Q: The target is the peptidyl-lysine N-acetyltransferase YiaC from Clostridiaceae, or possibly one domain of it: MLIKKEFVYEHLEELAKIWLETNIQAHHFIVEQYWQSNIELVKKALPDAMIFCQGEKDIKGFLGVSDGFIHGLFVKKEFQRMGIGKALIEEAKQYFDTLSLCVYTKNSNAVAFYQNMGFEIQKQSVQKETGEQEYSMIYRKK

The starting design is a 64-residue minibinder: MSEFEEILEEFKERAERYAEFPKEKGIEVSIDFIMSLLFGFFPNKDISPEEREELKKAAEEAFQ

This is the structural model for those sequences.
Amino acid sequence: MLIKKEFVYEHLEELAKIWLETNIQAHHFIVEQYWQSNIELVKKALPDAMIFCQGEKDIKGFLGVSDGFIHGLFVKKEFQRMGIGKALIEEAKQYFDTLSLCVYTKNSNAVAFYQNMGFEIQKQSVQKETGEQEYSMIYRKK
Amino acid sequence: MSEFEEILEEFKERAERYAEFPKEKGIEVSIDFIMSLLFGFFPNKDISPEEREELKKAAEEAFQ
């Protein structure tokens, strides 16, 4: 469900915690402090993005998008592999004919997930802030 | 006003809002992370290398 900016402000700490915990879990090749150091900037940015959420009482996961660029997809560990990520991506496809993202090459599960969702790798580059390799991936509605 | 001047103005406004927390708390943040974060809001814009440098200077000034 696409949520309103006011709802994002009301749930800001919950969203930020999901962002933090999922990034730490998924990216053991990056020091935990990297995510901790940037959480307050992420909290500033969250209300400026289109936010799609799954979960009513508790947010189980969310997707952030701006003009078809996916900032990230974050699903709580206990709710992973239950189709939440797929549902969030499919919702975003209803709003955008083209979706794009960057994903670390070492996050092979995410790369496989996005390929299964119809994304294709466009290029590979180095993310300056971490020194890690990333794929740029794109989905185009046919 | 040119399309880039509009982008620069929006980028500066956003950078200044985001910089309030690090300055208030005395936290230093990486310019590379800041640029990656801010550019995520301008994904479909043709930004020349010279224009990108101007945006980076604006972010550096805001987070100073």
């Amino acid at each position: 469900m696409l949520i309103k900016k006011e709802f994002v402000y009301e749930h800001l700490e919950e969203l930020a915690k999901i962002w933090l915990e999922t990034n730490i879990q998924a990216h053991h090749f990056i020091v935990e402090q990297y995510w901790q150091s940037n959480i307050e900037l992420v909290k500033k940015a969250l209300p400026d993005a289109m936010i799609f959420c799954q979960g009513e009482k508790d947010i189980k996961g969310f997707l952030g998008v701006s003009d078809g660029f996916i900032h990230g997809l974050f699903v709580k560990k206990e709710f992973q592999r239950m189709g939440i990520g797929k549902a969030l991506i499919e919702e975003a496809k209803q709003y955008f004919d083209t979706l794009s993202l960057c994903v670390y090459t070492k996050n092979s599960n995410a790369v496989a997930f996005y390929q299964n969702m119809g994304f294709e790798i466009q290029k590979q580059s180095v993310q300056k802030e971490t020194g890690e390799q990333e794929y740029s991936m794109i989905y185009r509605k046919k | 006003m040119s399309e880039f001047e509009e982008i620069l103005e929006e980028f500066k406004e956003r950078a200044e809002r985001y910089a309030e927390f690090p300055k208030e708390k005395g936290i230093e943040v990486s310019i590379d992370f800041i640029m990656s974060l801010l550019f995520g809001f301008f994904p479909n814009k043709d930004i020349s290398p010279e224009e990108r440098e101007e945006l980076k200077k604006a972010a550096e000034e805001a987070f100073q």

Where does it sit?

A: Its first two helices lie against a target helix bearing Glu40, Leu41, Lys44, Ala45 and Asp48. It also reaches the target's Phe69 and His71, on a strand, and loops holding Asp67, Lys128 and Glu129. All structures and binding effects here are computed, not measured, and may be mistaken.

Q: The first step edits the binder with F21R+G40T+F63I. Phe21 rests on the target's Glu40, Gly40 grazes its Ser66, Phe69 and His71, and Phe63 meets its Leu41. Is the variant predicted to bind more tightly or more loosely?

A: Much more loosely, with no reliable pose. Threonine may crowd a spot that suits glycine, or the two aromatic rings may be missed.

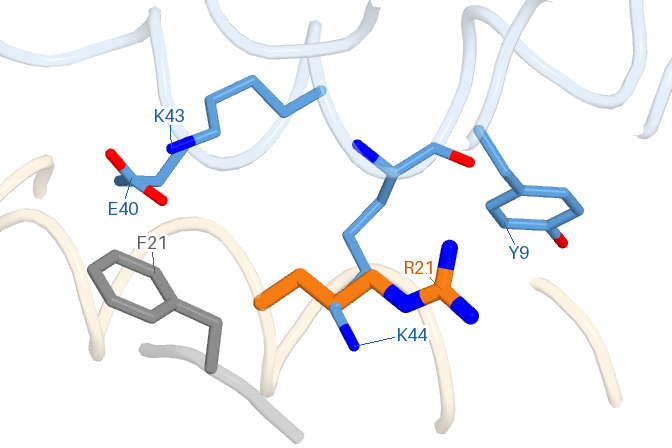
F21R overlaid on the earlier pose near the target's Glu40 and Lys44, with the old side chain gray, the new one orange and target residues blue. Dashes in these pictures mark polar contacts in a single prediction; only those that persist from model to model count as bonds in the text.

Q: In the binder's first helix, Arg14 forms a salt bridge with the target's Asp48, while Tyr18 hydrogen-bonds to it and lies against Lys44 and Ala45. Does R14D+Y18D improve predicted binding?

A: No, it makes it far worse, and no convincing complex emerges. Two carboxylates placed beside the target's Asp48 probably turn attraction into repulsion.

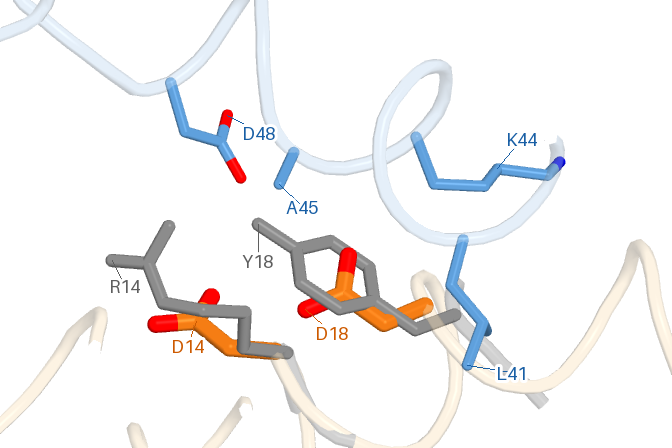
R14D and Y18D overlaid on the earlier pose near the target's Lys44, Ala45 and Asp48.

Q: R14H+F21P replaces the binder residues touching the target's Asp48 and Glu40. Would the predictions justify keeping it?

A: No, binding declines sharply and the pose is uncertain. Histidine is shorter than arginine and mostly uncharged, and proline could disrupt the first helix.

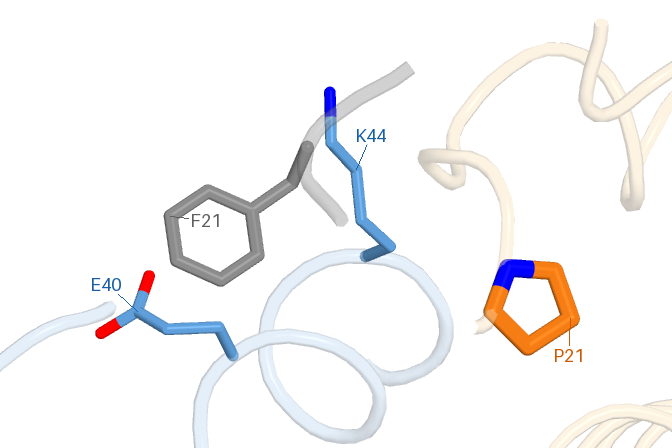
F21P overlaid on the earlier pose near the target's Glu40 and Lys44.

Q: Binder Phe39, in the second helix, and Lys45, in the following loop, have no lasting target contacts. Pro43 touches the target's Asp67 and Phe69. How would you categorise the predicted effect of F39A+P43A+K45R?

A: Affinity-enhancing, so this becomes the running best. Both alanines sit against the target's Phe69, and Arg45 forms a salt bridge with its Asp67. Smaller side chains may let the binder settle closer to that ring, though no single edit can be credited.

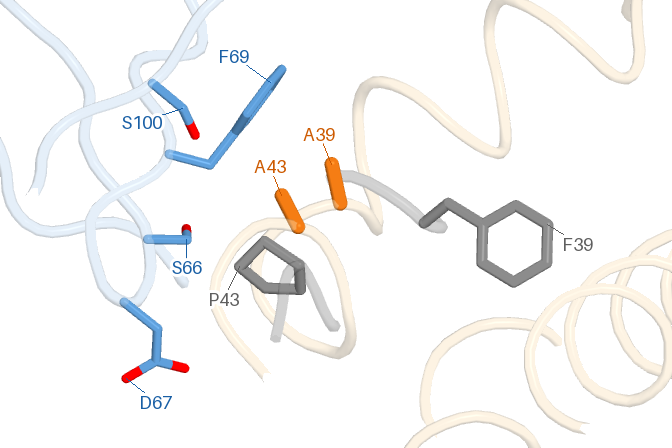
F39A and P43A near the target's Ser66, Asp67, Phe69 and Ser100.

Q: Besides binder Arg14 and Phe21, R14Y+F21Y+D32E alters Asp32, which touches the target's Gln127 and hydrogen-bonds to its Lys128 backbone. Is predicted binding tighter or looser than for the running best?

A: Far looser, without a dependable pose. Tyrosine cannot form the salt bridge to the target's Asp48, and the longer glutamate may overshoot its backbone partner or be repelled by Glu129.

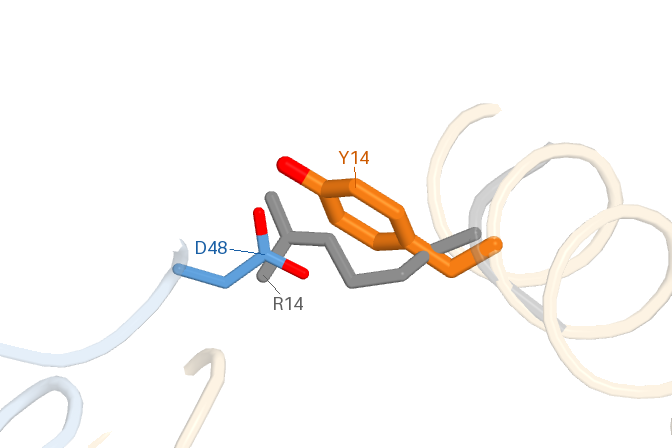
R14Y overlaid on the earlier pose near the target's Asp48.

Q: Binder Pro22, in the first helix, now has no consistent contact, and Ser36, in the second, has a backbone hydrogen bond with the target's His71. Does P22V+S36R help in the model?

A: Yes, and both edits are carried forward. Val22 meets the target's Leu41, as Phe21 now does too. Arg36 stretches along the target's Phe69 and Cys102 to form a salt bridge with Glu134. Valine plausibly adds hydrophobic cover, while arginine reaches a charge that serine cannot. Their shares of the gain are unknown.

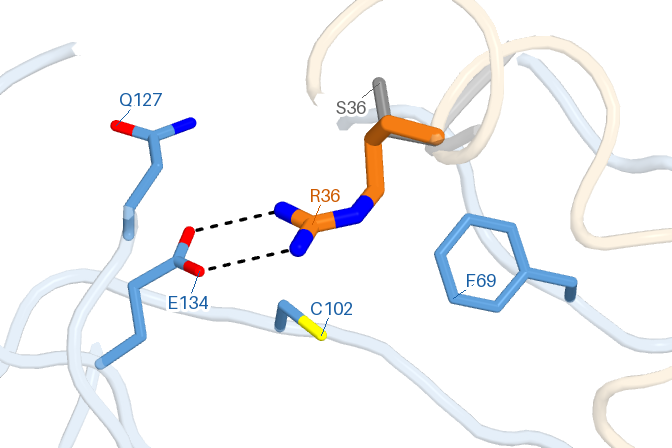
S36R near the target's Phe69, Cys102, Gln127 and Glu134.

Q: In the loop before the binder's second helix, Glu28 has no regular partner and Ser30 hydrogen-bonds to the target's Glu129. Is E28N+S30N expected to be worth keeping?

A: Not especially; binding barely changes, so the running best stands. Asn30 touches the target's Glu129 without the hydrogen bond, but the backbone of binder Phe33 gains one to that residue, perhaps compensating.

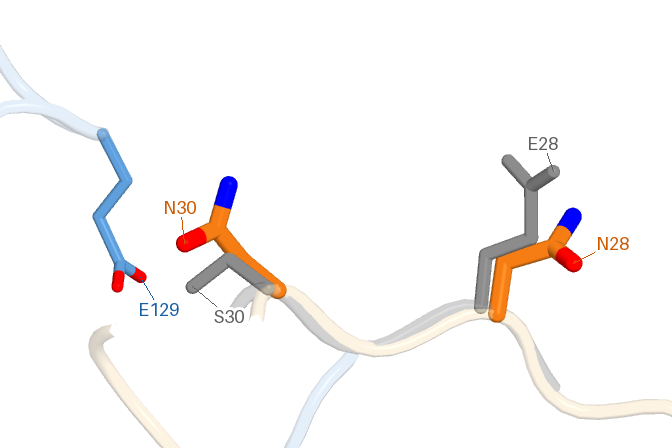
E28N and S30N with the target's Glu129.

Q: S30N+L38H+I47F changes that same serine, plus binder Leu38 in the second helix and Ile47 in a loop, neither in steady contact with the target. Which category does the prediction give it?

A: Strongly affinity-reducing. Asn30 hydrogen-bonds to the target's Asn38 and Glu129, and His38 and Phe47 find no partners. Binder Arg14 and Arg17 both lose their salt bridges to the target's Asp48, suggesting that the binder shifts.

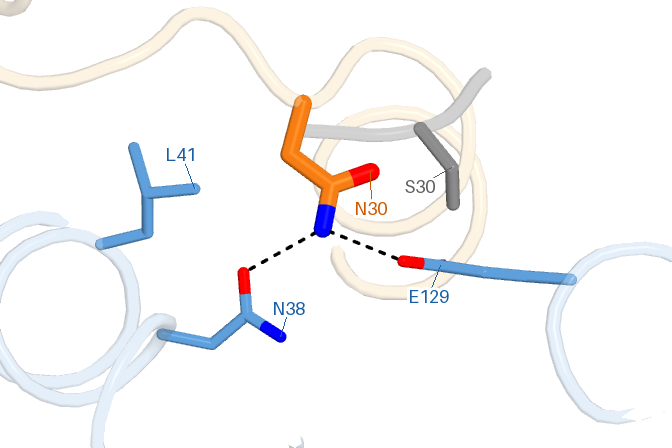
S30N near the target's Asn38, Leu41 and Glu129.

Q: With S30N+I47F alone, leaving binder Leu38 in place, is modelled binding tighter or looser?

A: Neither; it roughly matches the running best. Asn30 again touches the target's Glu129, and Arg45 loses its salt bridge to Asp67 at little apparent cost. This points to L38H as the cause of the previous drop, perhaps because leucine supports the binder's own fold.

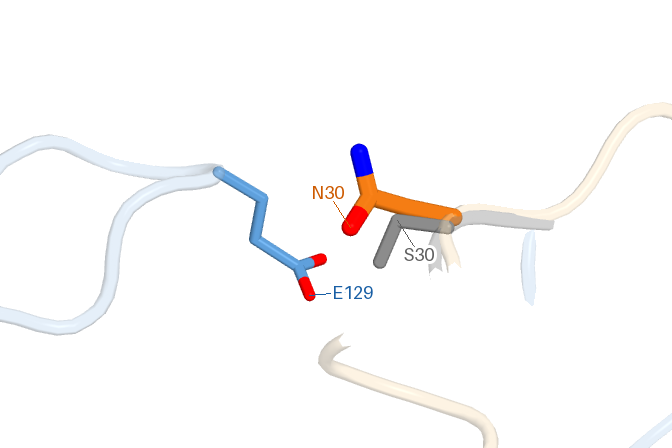
S30N with the target's Glu129.

Q: Binder Ile31 and Glu51, in the second and third helices, make no sustained target contact. Does I31L+E51Q improve predicted binding?

A: No, it is roughly neutral and is not adopted. The replacements also stay clear of the target, and both are chemically mild.

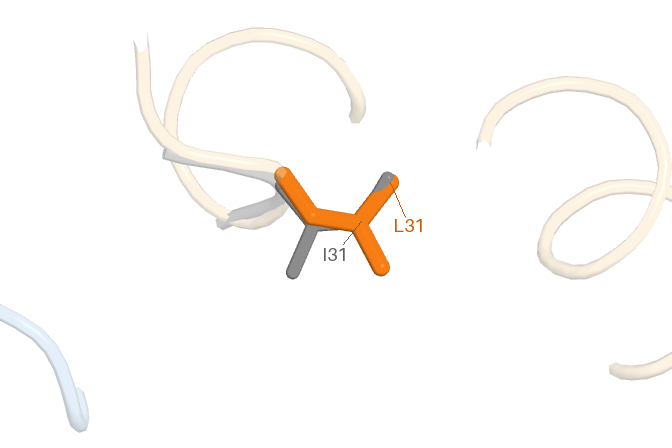
I31L, with no target residue near enough to draw.

Q: Binder Ile27, in a loop, touches the target's Glu40, Ser30 bonds to its Glu129, and Ala39 meets its Phe69. Is I27H+S30R+A39Y worth keeping on the predictions?

A: No, binding declines steeply. His27 and Tyr39 lose those contacts, while Arg30 hydrogen-bonds to the target's Ser37 backbone and retains a backbone bond with Glu129. Tyr39, like the original phenylalanine, may be too bulky to nestle against the target's Phe69, but the other edits could contribute.

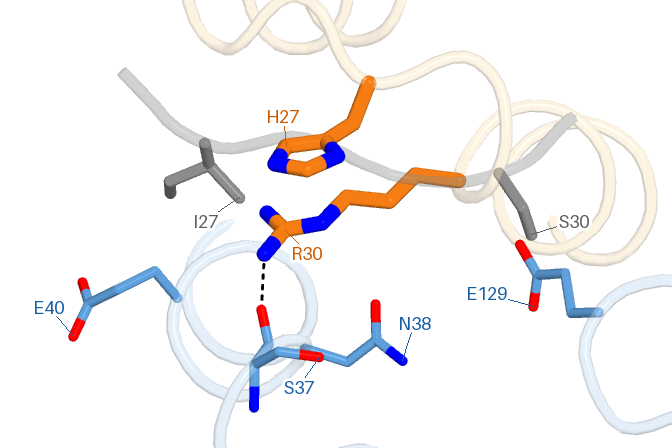
I27H and S30R near the target's Ser37, Asn38, Glu40 and Glu129.

Q: Binder Phe21 now lies against the target's Glu40, Leu41 and Lys44, while Met35 and Leu55 have no persistent contacts. What is the predicted category for F21Y+M35I+L55M?

A: Affinity-reducing. Tyr21 gains a hydrogen bond to the target's Glu40, but both it and Val22 lose Leu41. The polar bond may not repay the lost hydrophobic contact. Ile35 and Met55 stay off the interface but could alter the fold.

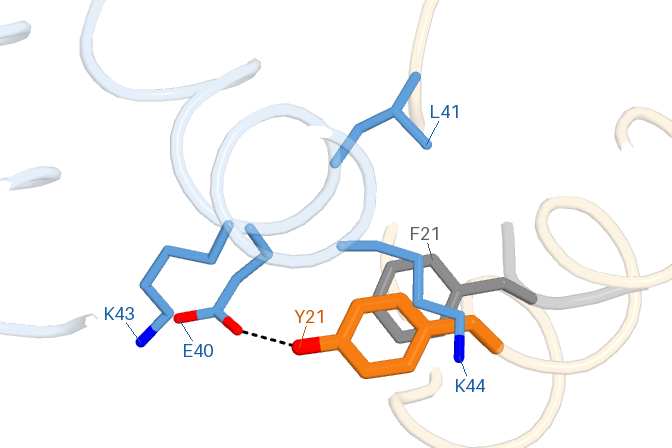
F21Y near the target's Glu40, Leu41, Lys43 and Lys44.

Q: Binder Tyr18 covers the target's Leu41, Lys44 and Ala45 and bonds to Asp48, and Ser30 bonds to its Glu129. Is Y18Q+S30T modelled as tighter or looser?

A: Much looser, with no trustworthy pose. Glutamine can hydrogen-bond but lacks the broad ring that covers this helix. Threonine's extra methyl may also disturb the binder's loop.

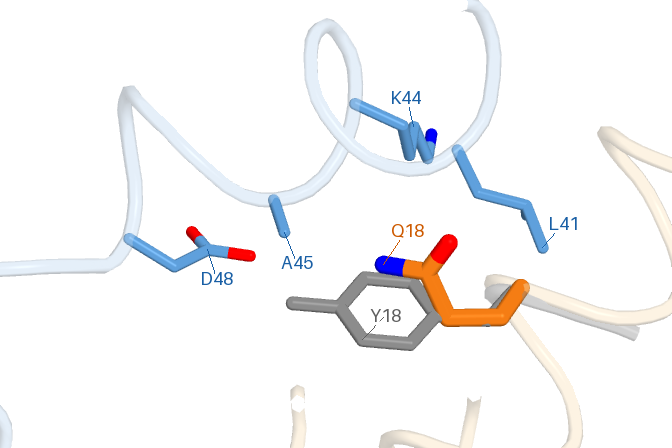
Y18Q overlaid on the earlier pose near the target's Leu41, Lys44, Ala45 and Asp48.

Q: Y18F+D32K+N44V changes that tyrosine and two other hydrogen-bonding binder residues. Asp32 bonds to the target's backbone at Lys128 and Glu129, and loop residue Asn44 to its Ser100 and its backbone at Asp67 and Gly68. Does predicted binding improve?

A: No, it gets far worse, and the binder finds no clear placement. Phenylalanine and valine have no polar side-chain groups, and lysine reverses the aspartate's charge, so three sets of hydrogen bonds are probably disrupted together.

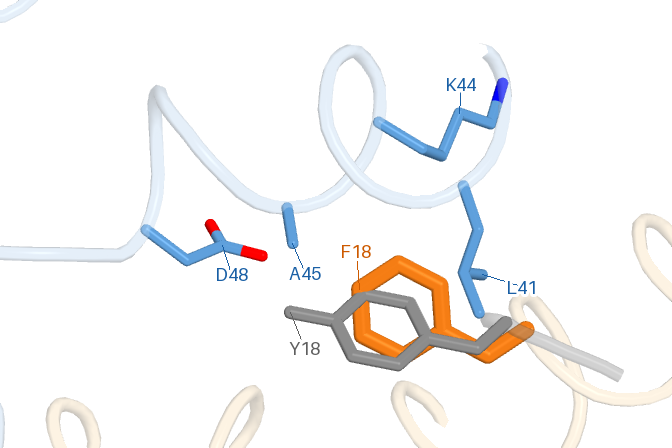
Y18F overlaid on the earlier pose near the target's Leu41, Lys44, Ala45 and Asp48.

Q: In the binder's second helix, Arg36 pairs with the target's Glu134, Leu37 touches its Leu41 and Ala45, and Ala39 meets its Phe69. Do the predictions support keeping R36F+L37F+A39N?

A: No, binding falls a long way. Phe36 only brushes the target's Gln127, and Asn39 loses contact. Phe37 touches the target's Leu41, Val42 and Ala45, but binder Phe21, Val22 and Val29 all lose Leu41. The larger ring may wedge them away, on top of the lost salt bridge.

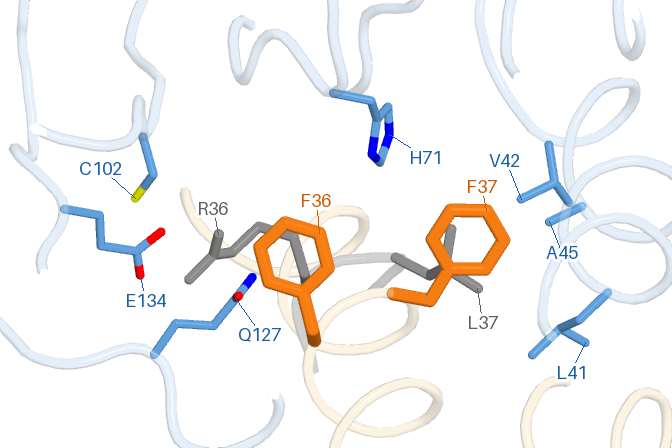
R36F and L37F near the target's Leu41, Val42, Ala45, Gln127 and Glu134.

Q: R14Y+Y18L+F21W replaces three binder residues lining the target's helix from Glu40 to Asp48. How is its predicted effect classed?

A: Affinity-reducing. Tyr14 hydrogen-bonds to the target's Asp48 and Trp21 keeps the phenylalanine's partners, but Leu18 touches only Leu41. Neither position 14 nor Arg17 now forms a salt bridge with the target's Asp48, which, with the reduced cover from position 18, may explain the decline.

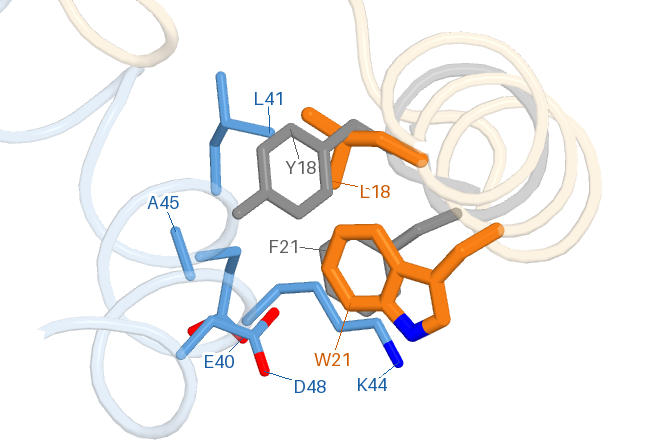
Y18L and F21W near the target's Glu40, Leu41, Lys44, Ala45 and Asp48.

Q: F21L+S30T+N44Q alters the binder's contacts with the target's Leu41, Glu129 and Asp67–Gly68 backbone, respectively. Is it expected to bind more tightly or more loosely?

A: Far more loosely, with no credible pose. Glutamine's extra carbon may misplace the amide, and leucine offers less surface than phenylalanine. Both variants containing S30T lose the pose, though that edit never appears alone.

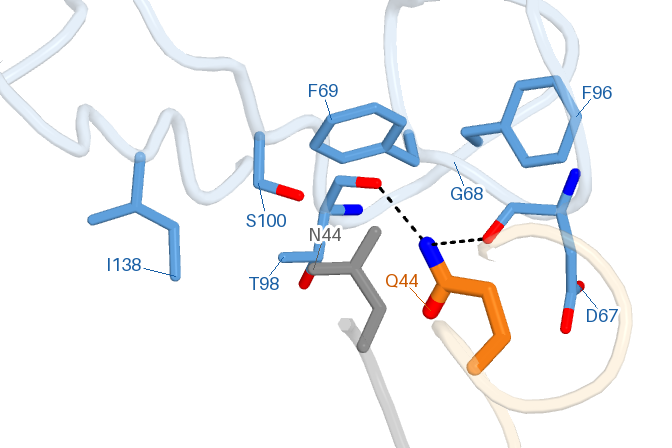
N44Q overlaid on the earlier pose near the target's Asp67, Gly68, Phe69 and Ser100.

Q: Binder Gly40 lightly touches the target's Ser66, Asp67 and Phe69, while Ile31 and Arg52 have no stable contacts. Does I31L+G40S+R52K improve modelled binding?

A: No, it makes it worse. Ser40 only skims the target's Ser66 and Phe69, and Arg36 leaves Phe69 and touches Gln127. I31L appears earlier without harm, so crowding by serine is a plausible cause, though R52K is not excluded.

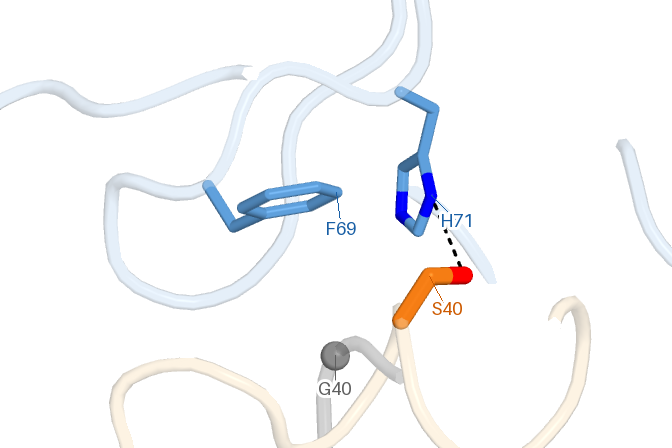
G40S near the target's Phe69 and His71, with the old binder overlaid on the new pose.

Q: Which design comes out best overall?

A: The one carrying P22V+S36R+F39A+P43A+K45R. It is predicted to bind far better than the start, with a confidently modelled interface: MSEFEEILEEFKERAERYAEFVKEKGIEVSIDFIMRLLAGFFANRDISPEEREELKKAAEEAFQ

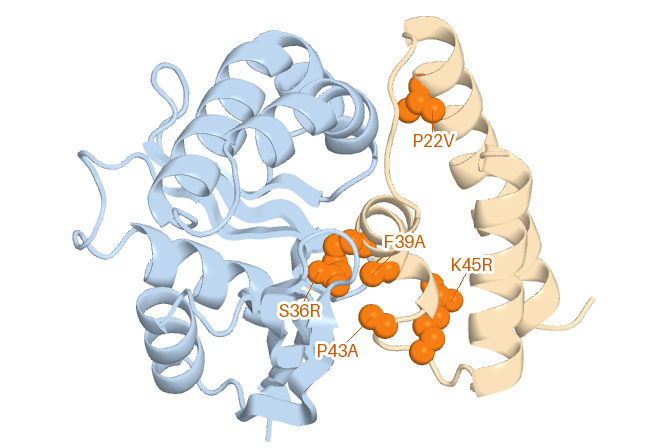
The final complex, with the target pale blue, the binder pale orange and side chains that differ from the start as orange spheres.

Q: What does this target want from a binder?

A: The predictions favor hydrophobic cover around the target's Leu41, supplied by binder Tyr18, Phe21, Val22, Val29, Phe33 and Leu37. They favor positive charges facing its acids: Arg14 and Arg17 at Asp48, and Arg36 at Glu134. Arg45's bridge to Asp67 seems more dispensable. Near the target's Phe69, they favor small residues at binder positions 39, 40 and 43, and for its loops, short hydrogen-bonding side chains such as binder Ser30, Asp32 and Asn44.

They disfavor acids facing the target's Asp48, added bulk beside its Phe69, polar bonds gained at the expense of covering its Leu41, and histidine in place of binder Leu38, even though that position lies off the interface. Because the edits come in groups, these patterns are firmer than the verdict on most single residues.